# A nanobody on the Trp11–Phe67 face of a VapC ribonuclease

## The surface under the nanobody

The surface covered by this nanobody is mostly greasy, built from helices and nearby loops, with charged residues around the aromatic ones. It belongs to Ribonuclease VapC from a Verrucomicrobiota bacterium, and VapC proteins are best known as the toxins of toxin–antitoxin systems. Structures and binding effects alike in this review are computed predictions; none has been measured.

Target: MVIDTHVLYWWLDGIPQLSKTARDSIEQASEQGVCLIISAVSLWELAHKEKNGKFSSRQPVADWPKFLRDIPWIKIIDTDADLWLAAAALDWPHRDPADRIIAATALRHGVPVLTKDRVFHESGCPVRAVW

Starting nanobody: QVQLVESGGGSVQAGGSLRLSCAASGKTFGIYILGWFRQAPGKEREGVAALHTLLRKTYYADSVKGRFTVSLDNAKNTVYLQMNSLKPEDTALYYCAASDNPWAKTFRPSDYDYWGQGTQVTVSA

Predicted starting complex, target first:
């Protein structure tokens, strides 16, 4: 499954906002080696908020990609031109580019998005959401 | 709030083996590093073995490499330290420790927030 930006941050910074389903999904990925997908756009969102003083973490976001790549069941998906165009083309009224990239990534890989964000759970969203 | 309880310590002759257990209870989600430390009388606490649960990597002090093995049983929330080919120099109070910081230094005691009470290992010549 693809995790959204909030799930990534709540997970790695130890913030107790994860649902039981979210915790179980992360534990299952770890135990069974099932790939957990992170969009590079989530790293951009966190780095941007960090620079603007709206987010802080135990480790600077710049260090996160190397650490995450060393986790055997994690895959970071870069945002290439085709993925940007796929995100732009989504039949989805929600305008946030980061959320659209996350949804497009999930569709490309045929997996749901793990997210608390209500907009992913509404009937207009083209991807299945879990929480 | 994680509670750690060690067991399995005791006395053994040089060349023998012991298996230490550390049972974890409470909120164990988000514990990413499990470590074993030891402290001999008059010495500072030192790292012995550690397991990073996300990276799936084990780490060993040079003095125990090849003789000790750390492992985790997720179903029982229990970490083990298998100690083989024991030497008198291994005599110490052994502590289990846990960290919720995935970036923590594996052998730095100050990076571990949860500690057990310790279990004594005594190796006679």
């Amino acid at each position: 499954m693809v995790i959204d930006t909030h799930v990534l941050y709540w997970w790695l910074d130890g913030i107790p906002q994860l649902s039981k389903t979210a915790r179980d999904s992360i534990e299952q990925a770890s135990e069974q080696g099932v790939c957990l997908i992170i969009s590079a756009v989530s790293l951009w969102e966190l780095a941007h908020k960090e620079k603007n003083g709206k987010f802080s973490s135990r480790q600077p976001v710049a260090d996160w990609p190397k650490f995450l790549r060393d986790i055997p069941w994690i895959k970071i998906i870069d945002t290439d031109a085709d993925l940007w165009l796929a995100a732009a083309a989504l039949d989805w009224p929600h305008r946030d580019p980061a959320d659209r990239i996350i949804a497009a990534t999930a569709l490309r890989h045929g997996v749901p998005v793990l997210t608390k964000d209500r907009v992913f759970h509404e009937s207009g969203c083209p991807v299945r959401a879990v929480w | 709030q994680v509670q750690l309880v060690e067991s399995g310590g005791g006395s053994v002759q040089a060349g023998g083996s012991l298996r230490l257990s550390c049972a974890a209870s409470g909120k164990t989600f988000g514990i990413y590093i499990l470590g074993w430390f030891r402290q001999a009388p008059g010495k500072e606490r030192e790292g012995v073995a550690a397991l990073h649960t996300l990276l799936r990597k084990t780490y060993y002090a040079d003095s125990v490499k090849g003789r000790f093995t750390v492992s985790l049983d997720n179903a029982k929330n229990t970490v083990y330290l298998q100690m083989n080919s024991l030497k008198p120099e291994d005599t110490a109070l052994y502590y289990c420790a846990a960290s919720d910081n995935p970036w923590a230094k594996t052998f730095r005691p100050s990076d571990y927030d949860y500690w057990g009470q310790g279990t004594q290992v005594t190796v006679s010549a």

Numbering is sequential along each chain, not an antibody scheme. On the target, Trp11, Leu12, Phe67, Ile71 and Trp73 supplied most of the greasy area, while Arg23, Glu27, Arg58 and Asp70 supplied charge. In the starting model, the binder's CDR1 met Trp11 and the Arg23/Glu27 region, CDR2 lay over Phe67 and Trp73, and CDR3 reached Arg58, Gln59 and Trp64.

## CDR2 over Phe67 and Trp73, with the CDR3 tryptophan

The first step combined two CDR2 mutations, L54I and R56H. Leu54 had packed against the target's Trp11, Phe67, Ile71 and Trp73, and the side chain of Arg56 had hydrogen-bonded to the backbone of Ser30. Our model estimated that L54I with R56H did not change binding appreciably, so the starting design remained the running best. Ile54 kept all four packing contacts and added a backbone hydrogen bond to Trp73; His56 kept the bond to Ser30's backbone and gained one to Ser30 itself. The similar size and greasiness of leucine and isoleucine probably explain part of the small effect.

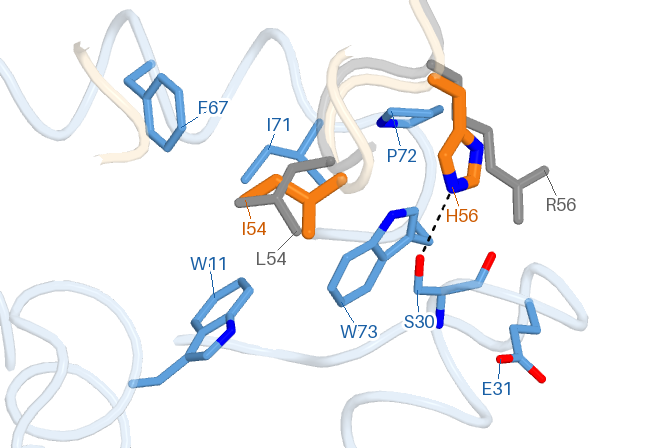
L54I and R56H beside the target's Trp11, Ser30, Phe67 and Trp73, with the old side chains gray, the new ones orange and the target's residues blue. The close-ups each come from a single predicted structure, whose polar contacts are dashed; the text goes by what most predictions agree on, which may be fewer bonds.

The next step joined L54Y and L55V in CDR2 to W103D in CDR3. Leu55 had packed on the target's Phe67 and Asp70, and Trp103 on Leu12, Gln59, Trp64 and Phe67. Together, L54Y, L55V and W103D likely disfavored complex formation by a wide margin, and they were dropped. The model could not place this variant reliably, so no new contacts can be read. Exchanging a large aromatic for a small charged side chain at 103 may have contributed, but the three mutations cannot be separated.

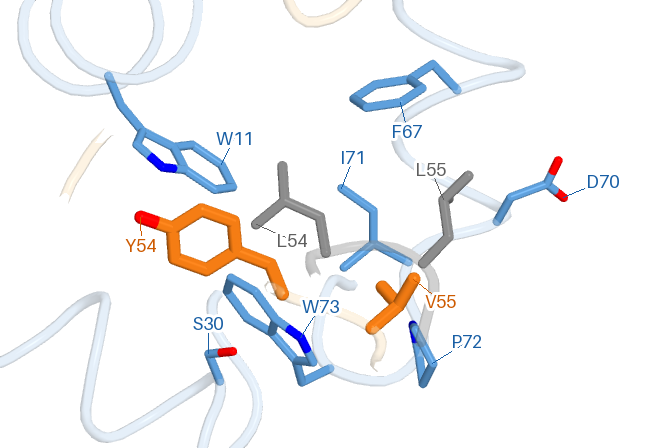
L54Y and L55V laid onto the earlier design's pose, near the target's Trp11, Phe67, Asp70 and Trp73.

## Around Trp11, Arg58 and Asp70

From the starting design, a further step combined Y32F in CDR1, L54I in CDR2 and D100R in CDR3. Tyr32's side chain had hydrogen-bonded to Trp11, including its backbone. Asp100 had formed a salt bridge with the target's Arg58, plus a hydrogen bond from its own backbone. Probably, the three mutations left the binder holding the target more tightly, and all were carried forward. Phe32 now packed on Trp11 and Leu12, Ile54 kept Leu54's packing, and Arg100 kept only the backbone bond to Arg58. Phe32's greasier surface may suit Trp11 and Leu12; the contacts do not explain why losing the salt bridge was tolerated.

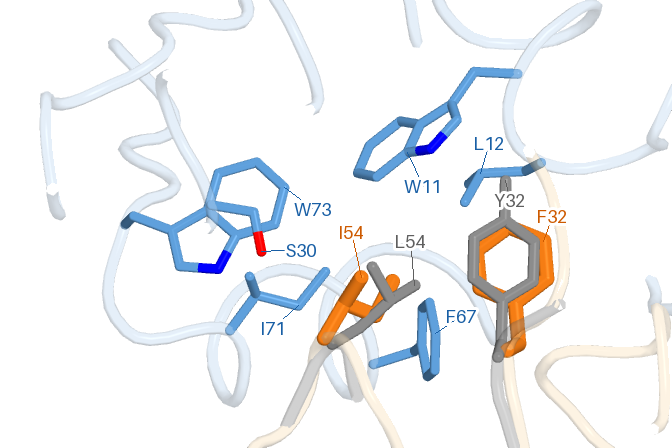
Y32F and L54I beside the target's Trp11, Leu12, Phe67 and Trp73.

The following step tested F32L, H52M and K57H. Phe32 had packed on Trp11 and Leu12, His52 in CDR2 on Phe67, and Lys57, also in CDR2, had formed a salt bridge with the target's Asp70. In terms of predicted binding, this trio was a large step backward from the running best, which stood unchanged. No trustworthy placement emerged. One plausible factor is weaker charge pairing with Asp70, since histidine is often uncharged, but the blame cannot be divided.

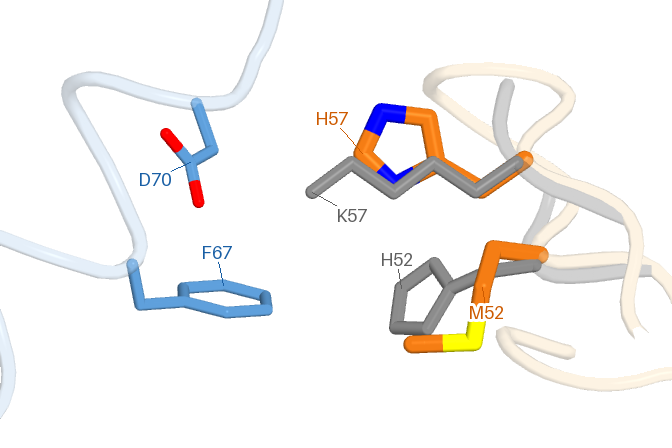
H52M and K57H laid onto the earlier design's pose, near the target's Phe67 and Asp70.

L55K in CDR2 came next, paired with A104G in CDR3. Leu55 had packed on the target's Phe67, Asp70 and Ile71, while Ala104 had made no steady contact. With both mutations made, the binder was expected to grip the target more tightly than the running best did, and both were kept. Lys55 held on to Phe67 and Asp70 and added a salt bridge with Asp70, though it gave up Ile71. Elsewhere, Ile54 gained a backbone hydrogen bond to Trp73, and Arg56 packed on Pro72. Opposite charges meeting at Asp70 offer a likely reason, although A104G was never tested apart.

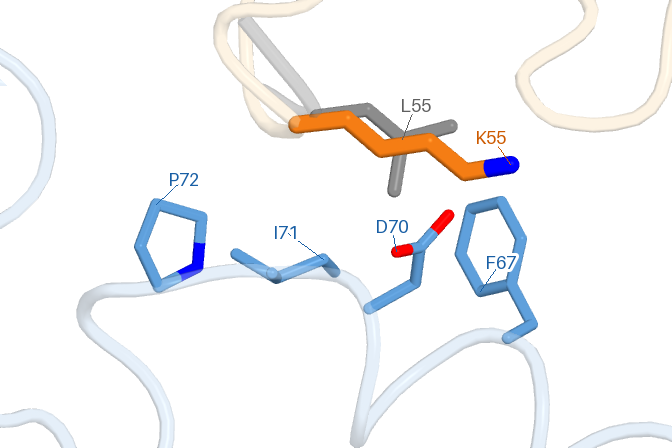
L55K beside the target's Phe67, Asp70, Ile71 and Pro72.

## The CDR1 aromatics and their CDR3 neighbors

Another step changed F29L and F32H in CDR1 together with H52T in CDR2. Phe29 had packed on the target's Trp11, Leu18, Arg23, Ile26 and Glu27, Phe32 on Trp11 and Leu12, and His52 on Phe67. Our model estimated that the combination diminished binding severely, and the running best was retained. The complex could not be modelled with confidence. All three replacements are smaller than the residues they displaced, so lost coverage is a reasonable suspicion.

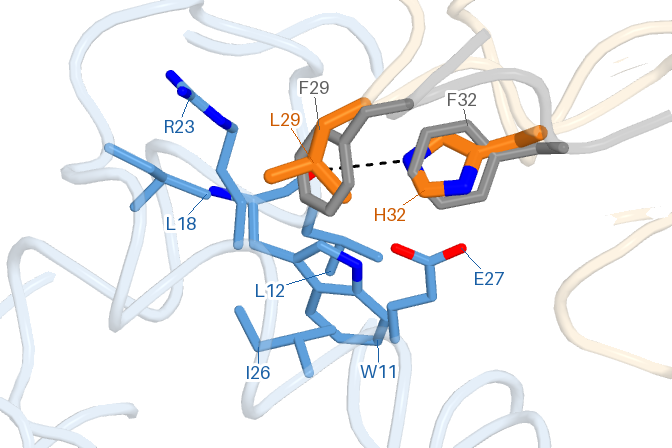
F29L and F32H beside the target's Trp11, Leu12, Arg23 and Glu27.

F32R was then combined with two CDR3 mutations, S99N and R100E. Phe32 had its packing on Trp11 and Leu12, Ser99 had no steady partner, and Arg100 had its backbone hydrogen bond to Arg58. This set likely disfavored complex formation strongly, and none of it was adopted. Arg32's side chain hydrogen-bonded to Trp11's backbone, Asn99 still touched nothing steadily, and Glu100 had only a marginal contact with Arg58. Phe29 also lost Ile26, and Trp103 lost Leu12. Replacing greasy packing with a charged side chain at 32 may have been costly, but the step does not isolate it.

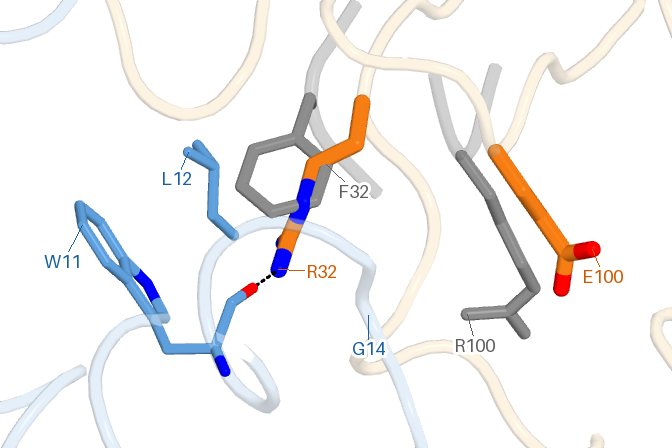
F32R and R100E, with the target's Trp11, Leu12 and Gly14.

The pair F29S and H52R followed. Phe29 had covered the patch from Trp11 to Glu27, and His52 had packed on Phe67. Probably, these mutations left the binder holding the target far less tightly, so they were set aside. The prediction gave no dependable pose. Serine is too small and polar to replace phenylalanine's greasy bulk, a likely though unseparated part of the loss.

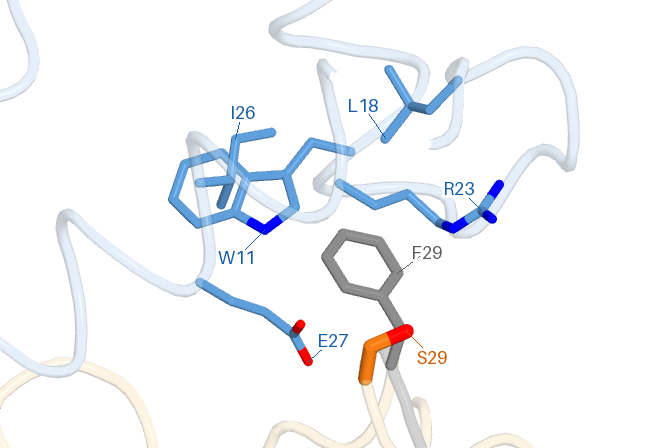
F29S laid onto the earlier design's pose, near the target's Trp11, Leu18, Arg23, Ile26 and Glu27.

F32Q was next joined to P102I and W103Q in CDR3. Phe32 had packed on Trp11 and Leu12, Pro102 on Phe67, and Trp103 on Leu12, Arg58, Gln59, Trp64 and Phe67. In terms of predicted binding, the trio was a large step backward from the running best, which was left as it was. Again, the new contacts could not be determined. Two aromatic side chains had become polar ones, which plausibly weakened the greasy contact, but the role of P102I is unknown.

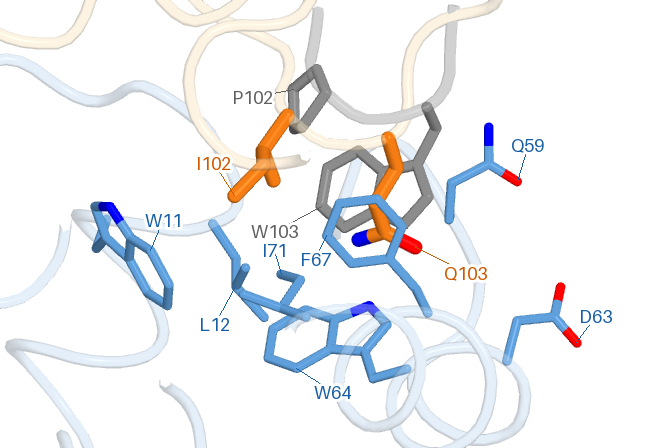
P102I and W103Q beside the target's Leu12, Gln59, Trp64 and Phe67.

## Phe29's patch and the Asp70 edge

F29I was made alone, at the CDR1 position that had packed on Trp11, Leu18, Arg23, Ile26 and Glu27. With it, the binder was expected to grip the target much more loosely than the running best did, and Phe29 stayed. Ile29 packed only on Arg23. Arg56 also lost Pro72, and the framework residue Asn74 lost Glu31. The likely reason is size: isoleucine is greasy but lacks the broad aromatic ring.

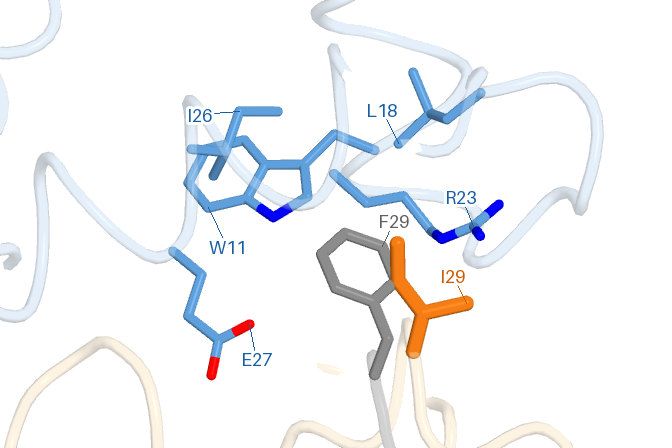
F29I beside the target's Trp11, Leu18, Arg23, Ile26 and Glu27.

The next pair was K55V in CDR2 and R100Q in CDR3. Lys55 had packed on Phe67 and Asp70 and formed a salt bridge with Asp70; Arg100 had bonded to Arg58 through its backbone. Our model estimated that the pair diminished binding, and neither mutation was retained. Val55 touched only Asp70, while Gln100 kept the backbone bond. Arg56 lost Pro72, and Lys57 lost its salt bridge with Asp70. Valine has no charge to offer Asp70, which probably mattered.

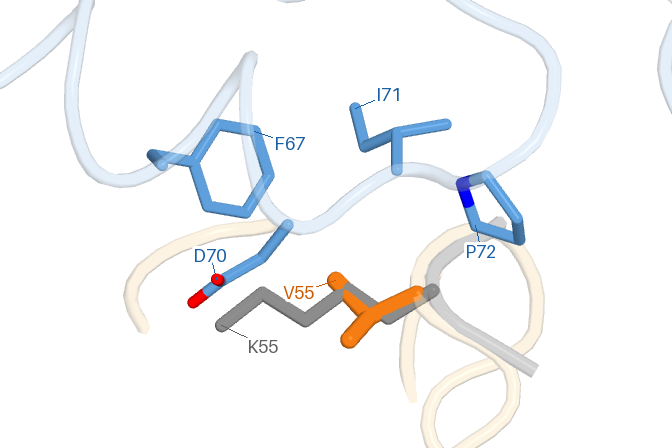
K55V beside the target's Phe67, Asp70, Ile71 and Pro72.

F29Y, K55A and W103F were then introduced together. Phe29 had covered its five-residue patch, Lys55 had paired with Asp70, and Trp103 had packed on Leu12, Arg58, Gln59, Trp64 and Phe67. The combination likely disfavored complex formation strongly, leaving the running best in place. Its pose was too uncertain to interpret. Alanine's lack of charge at 55 is one possible cause; whether tyrosine at 29 would be tolerated alone remains open.

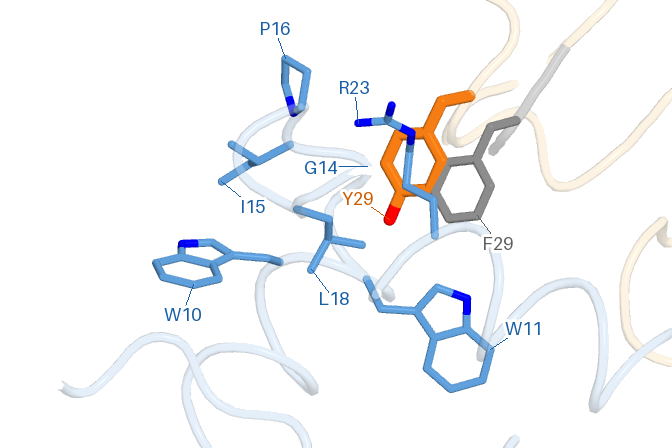
F29Y, with the target's Trp11, Ile15, Pro16, Leu18 and Arg23.

The following step combined F29L with I54L and K57S in CDR2. Phe29 had its usual patch, Ile54 packed on Trp11, Phe67, Ile71 and Trp73 with a backbone bond to Trp73, and Lys57 packed on and formed a salt bridge with Asp70. Probably, the trio left the binder holding the target far less tightly, and it was not carried forward. Leu29 reached only Arg23 and Glu27, Leu54 kept every contact, and Ser57 made none. Phe32 lost Leu12, Lys55 its salt bridge, and Arg56 Pro72. Less charge pairing at Asp70 may have contributed.

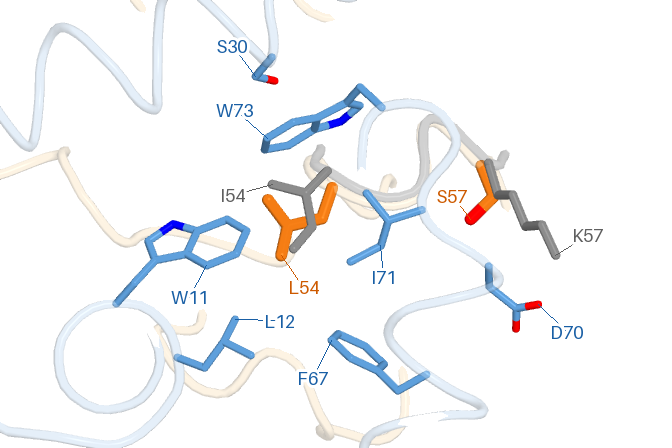
I54L and K57S beside the target's Trp11, Phe67, Asp70 and Trp73.

F29D put an acidic side chain, alone, where Phe29 had packed on Trp11, Leu18, Arg23, Ile26 and Glu27. In terms of predicted binding, it was a step backward from the running best, and phenylalanine was kept. Asp29 packed on Arg23 but sat near the like-charged Glu27, and Asn74 lost Glu31. Repulsion from Glu27 is a likely penalty. The contacts do not explain why the predicted loss was smaller than with F29I.

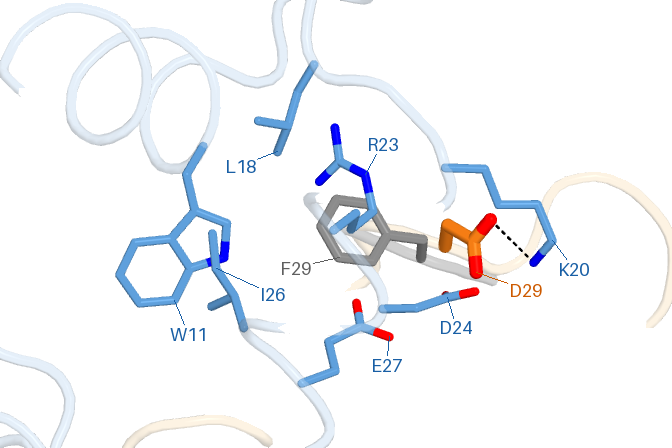
F29D beside the target's Arg23, Asp24 and Glu27.

## Ser30 and the Trp11 flank

R56H returned, this time alone and with Ile54 already in place. Arg56's side chain had hydrogen-bonded to Ser30's backbone and packed on Pro72. With this mutation, the binder was expected to grip the target more tightly than the running best did, and His56 was carried forward. It retained both contacts and added a hydrogen bond to Ser30 itself. That extra polar contact may explain the gain, though the same bond had appeared without a clear benefit when R56H was paired with L54I in the starting design.

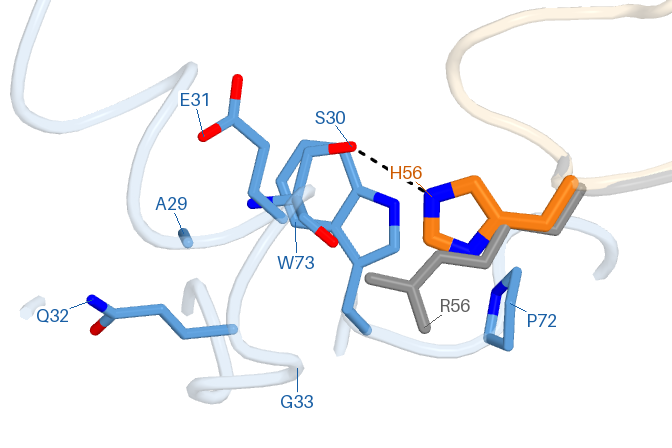
R56H beside the target's Ser30, Glu31, Pro72 and Trp73.

I54L was then paired with T106V in CDR3. Ile54 had packed on Trp11, Phe67, Ile71 and Trp73 and bonded to Trp73 through its backbone; Thr106 had no steady contact. Our model estimated that the pair diminished binding, so both were declined. Leu54 kept all of Ile54's contacts, and Val106 gained none. The only listed loss was Phe32's packing on Leu12, which does not fully account for the result.

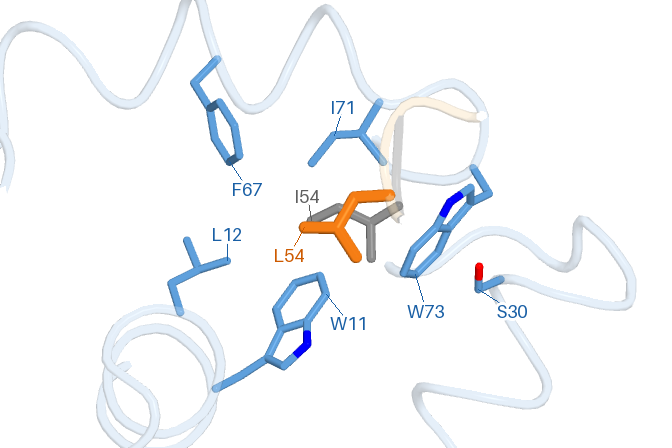
I54L beside the target's Trp11, Phe67, Ile71 and Trp73.

F29L was next made by itself, at the position packed on Trp11, Leu18, Arg23, Ile26 and Glu27. It likely disfavored complex formation strongly, and Phe29 was kept. Leu29 packed only on Arg23. As with isoleucine, a smaller, non-aromatic side chain probably covered too little of the patch.

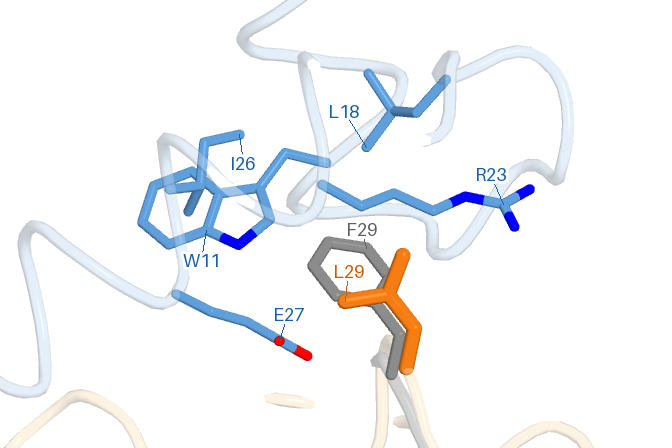
F29L beside the target's Trp11, Leu18, Arg23, Ile26 and Glu27.

F32Y, also alone, restored the starting residue where Phe32 had packed on Trp11 and Leu12. Probably, it left the binder holding the target less tightly, and Phe32 remained. Tyr32's side chain hydrogen-bonded to Trp11's backbone, but the packing on Trp11 and Leu12 was gone, and Phe29 lost Ile26. The hydrogen bond apparently did not repay the lost greasy contact.

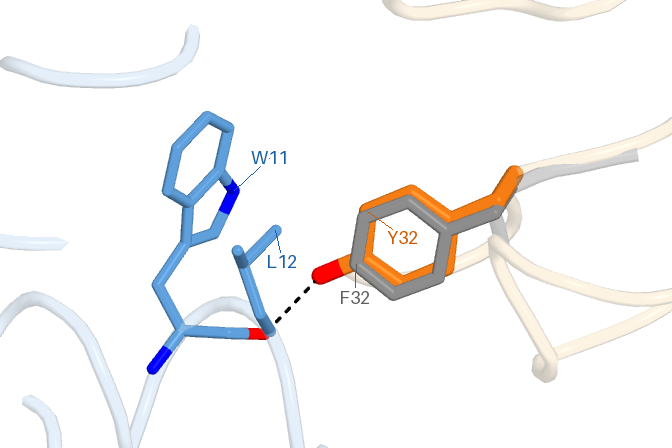
F32Y beside the target's Trp11 and Leu12.

## The resulting design

The overall best was the design reached when R56H was made alone. It carried Y32F, L54I, L55K, R56H, D100R and A104G, and was predicted to bind far better than the starting nanobody.

Final nanobody: QVQLVESGGGSVQAGGSLRLSCAASGKTFGIFILGWFRQAPGKEREGVAALHTIKHKTYYADSVKGRFTVSLDNAKNTVYLQMNSLKPEDTALYYCAASRNPWGKTFRPSDYDYWGQGTQVTVSA

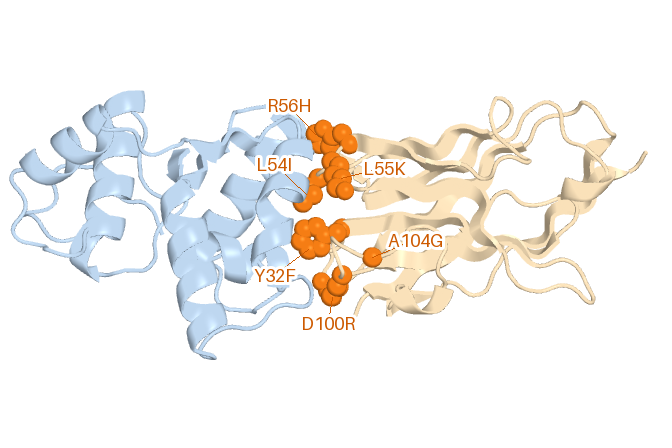
The whole final complex, with the target pale blue, the binder pale orange and the side chains that differ from the start shown as orange spheres.

## What this target wants from a binder

The predictions favor a large aromatic residue at binder position 29, over Trp11, Leu18, Arg23, Ile26 and Glu27. Leucine, isoleucine and aspartate each lost ground there alone; tyrosine was tested only in company. At 32, phenylalanine is favored over tyrosine for packing on Trp11 and Leu12, and leucine, histidine, arginine and glutamine appeared only in losing combinations.

In CDR2, a medium-sized greasy residue suits position 54. Isoleucine is the safer choice, although its advantage over leucine was never isolated. Lysines at 55 and 57 match the target's acidic Asp70, and every combination that removed either one lost ground. Histidine at 56 is favored beside Ser30 and Pro72, while His52 is best left facing Phe67, since its replacements appeared only in losing groups.

In CDR3, Trp103 and Pro102 are worth keeping over the Phe67 region, with the same caution about grouped mutations. Arg100 belonged to an improving set and contacts Arg58 through its backbone, so the value of its side chain is uncertain. Above all, the predictions advise against shrinking Phe29, placing acid near Glu27, or giving up positive charge around Asp70.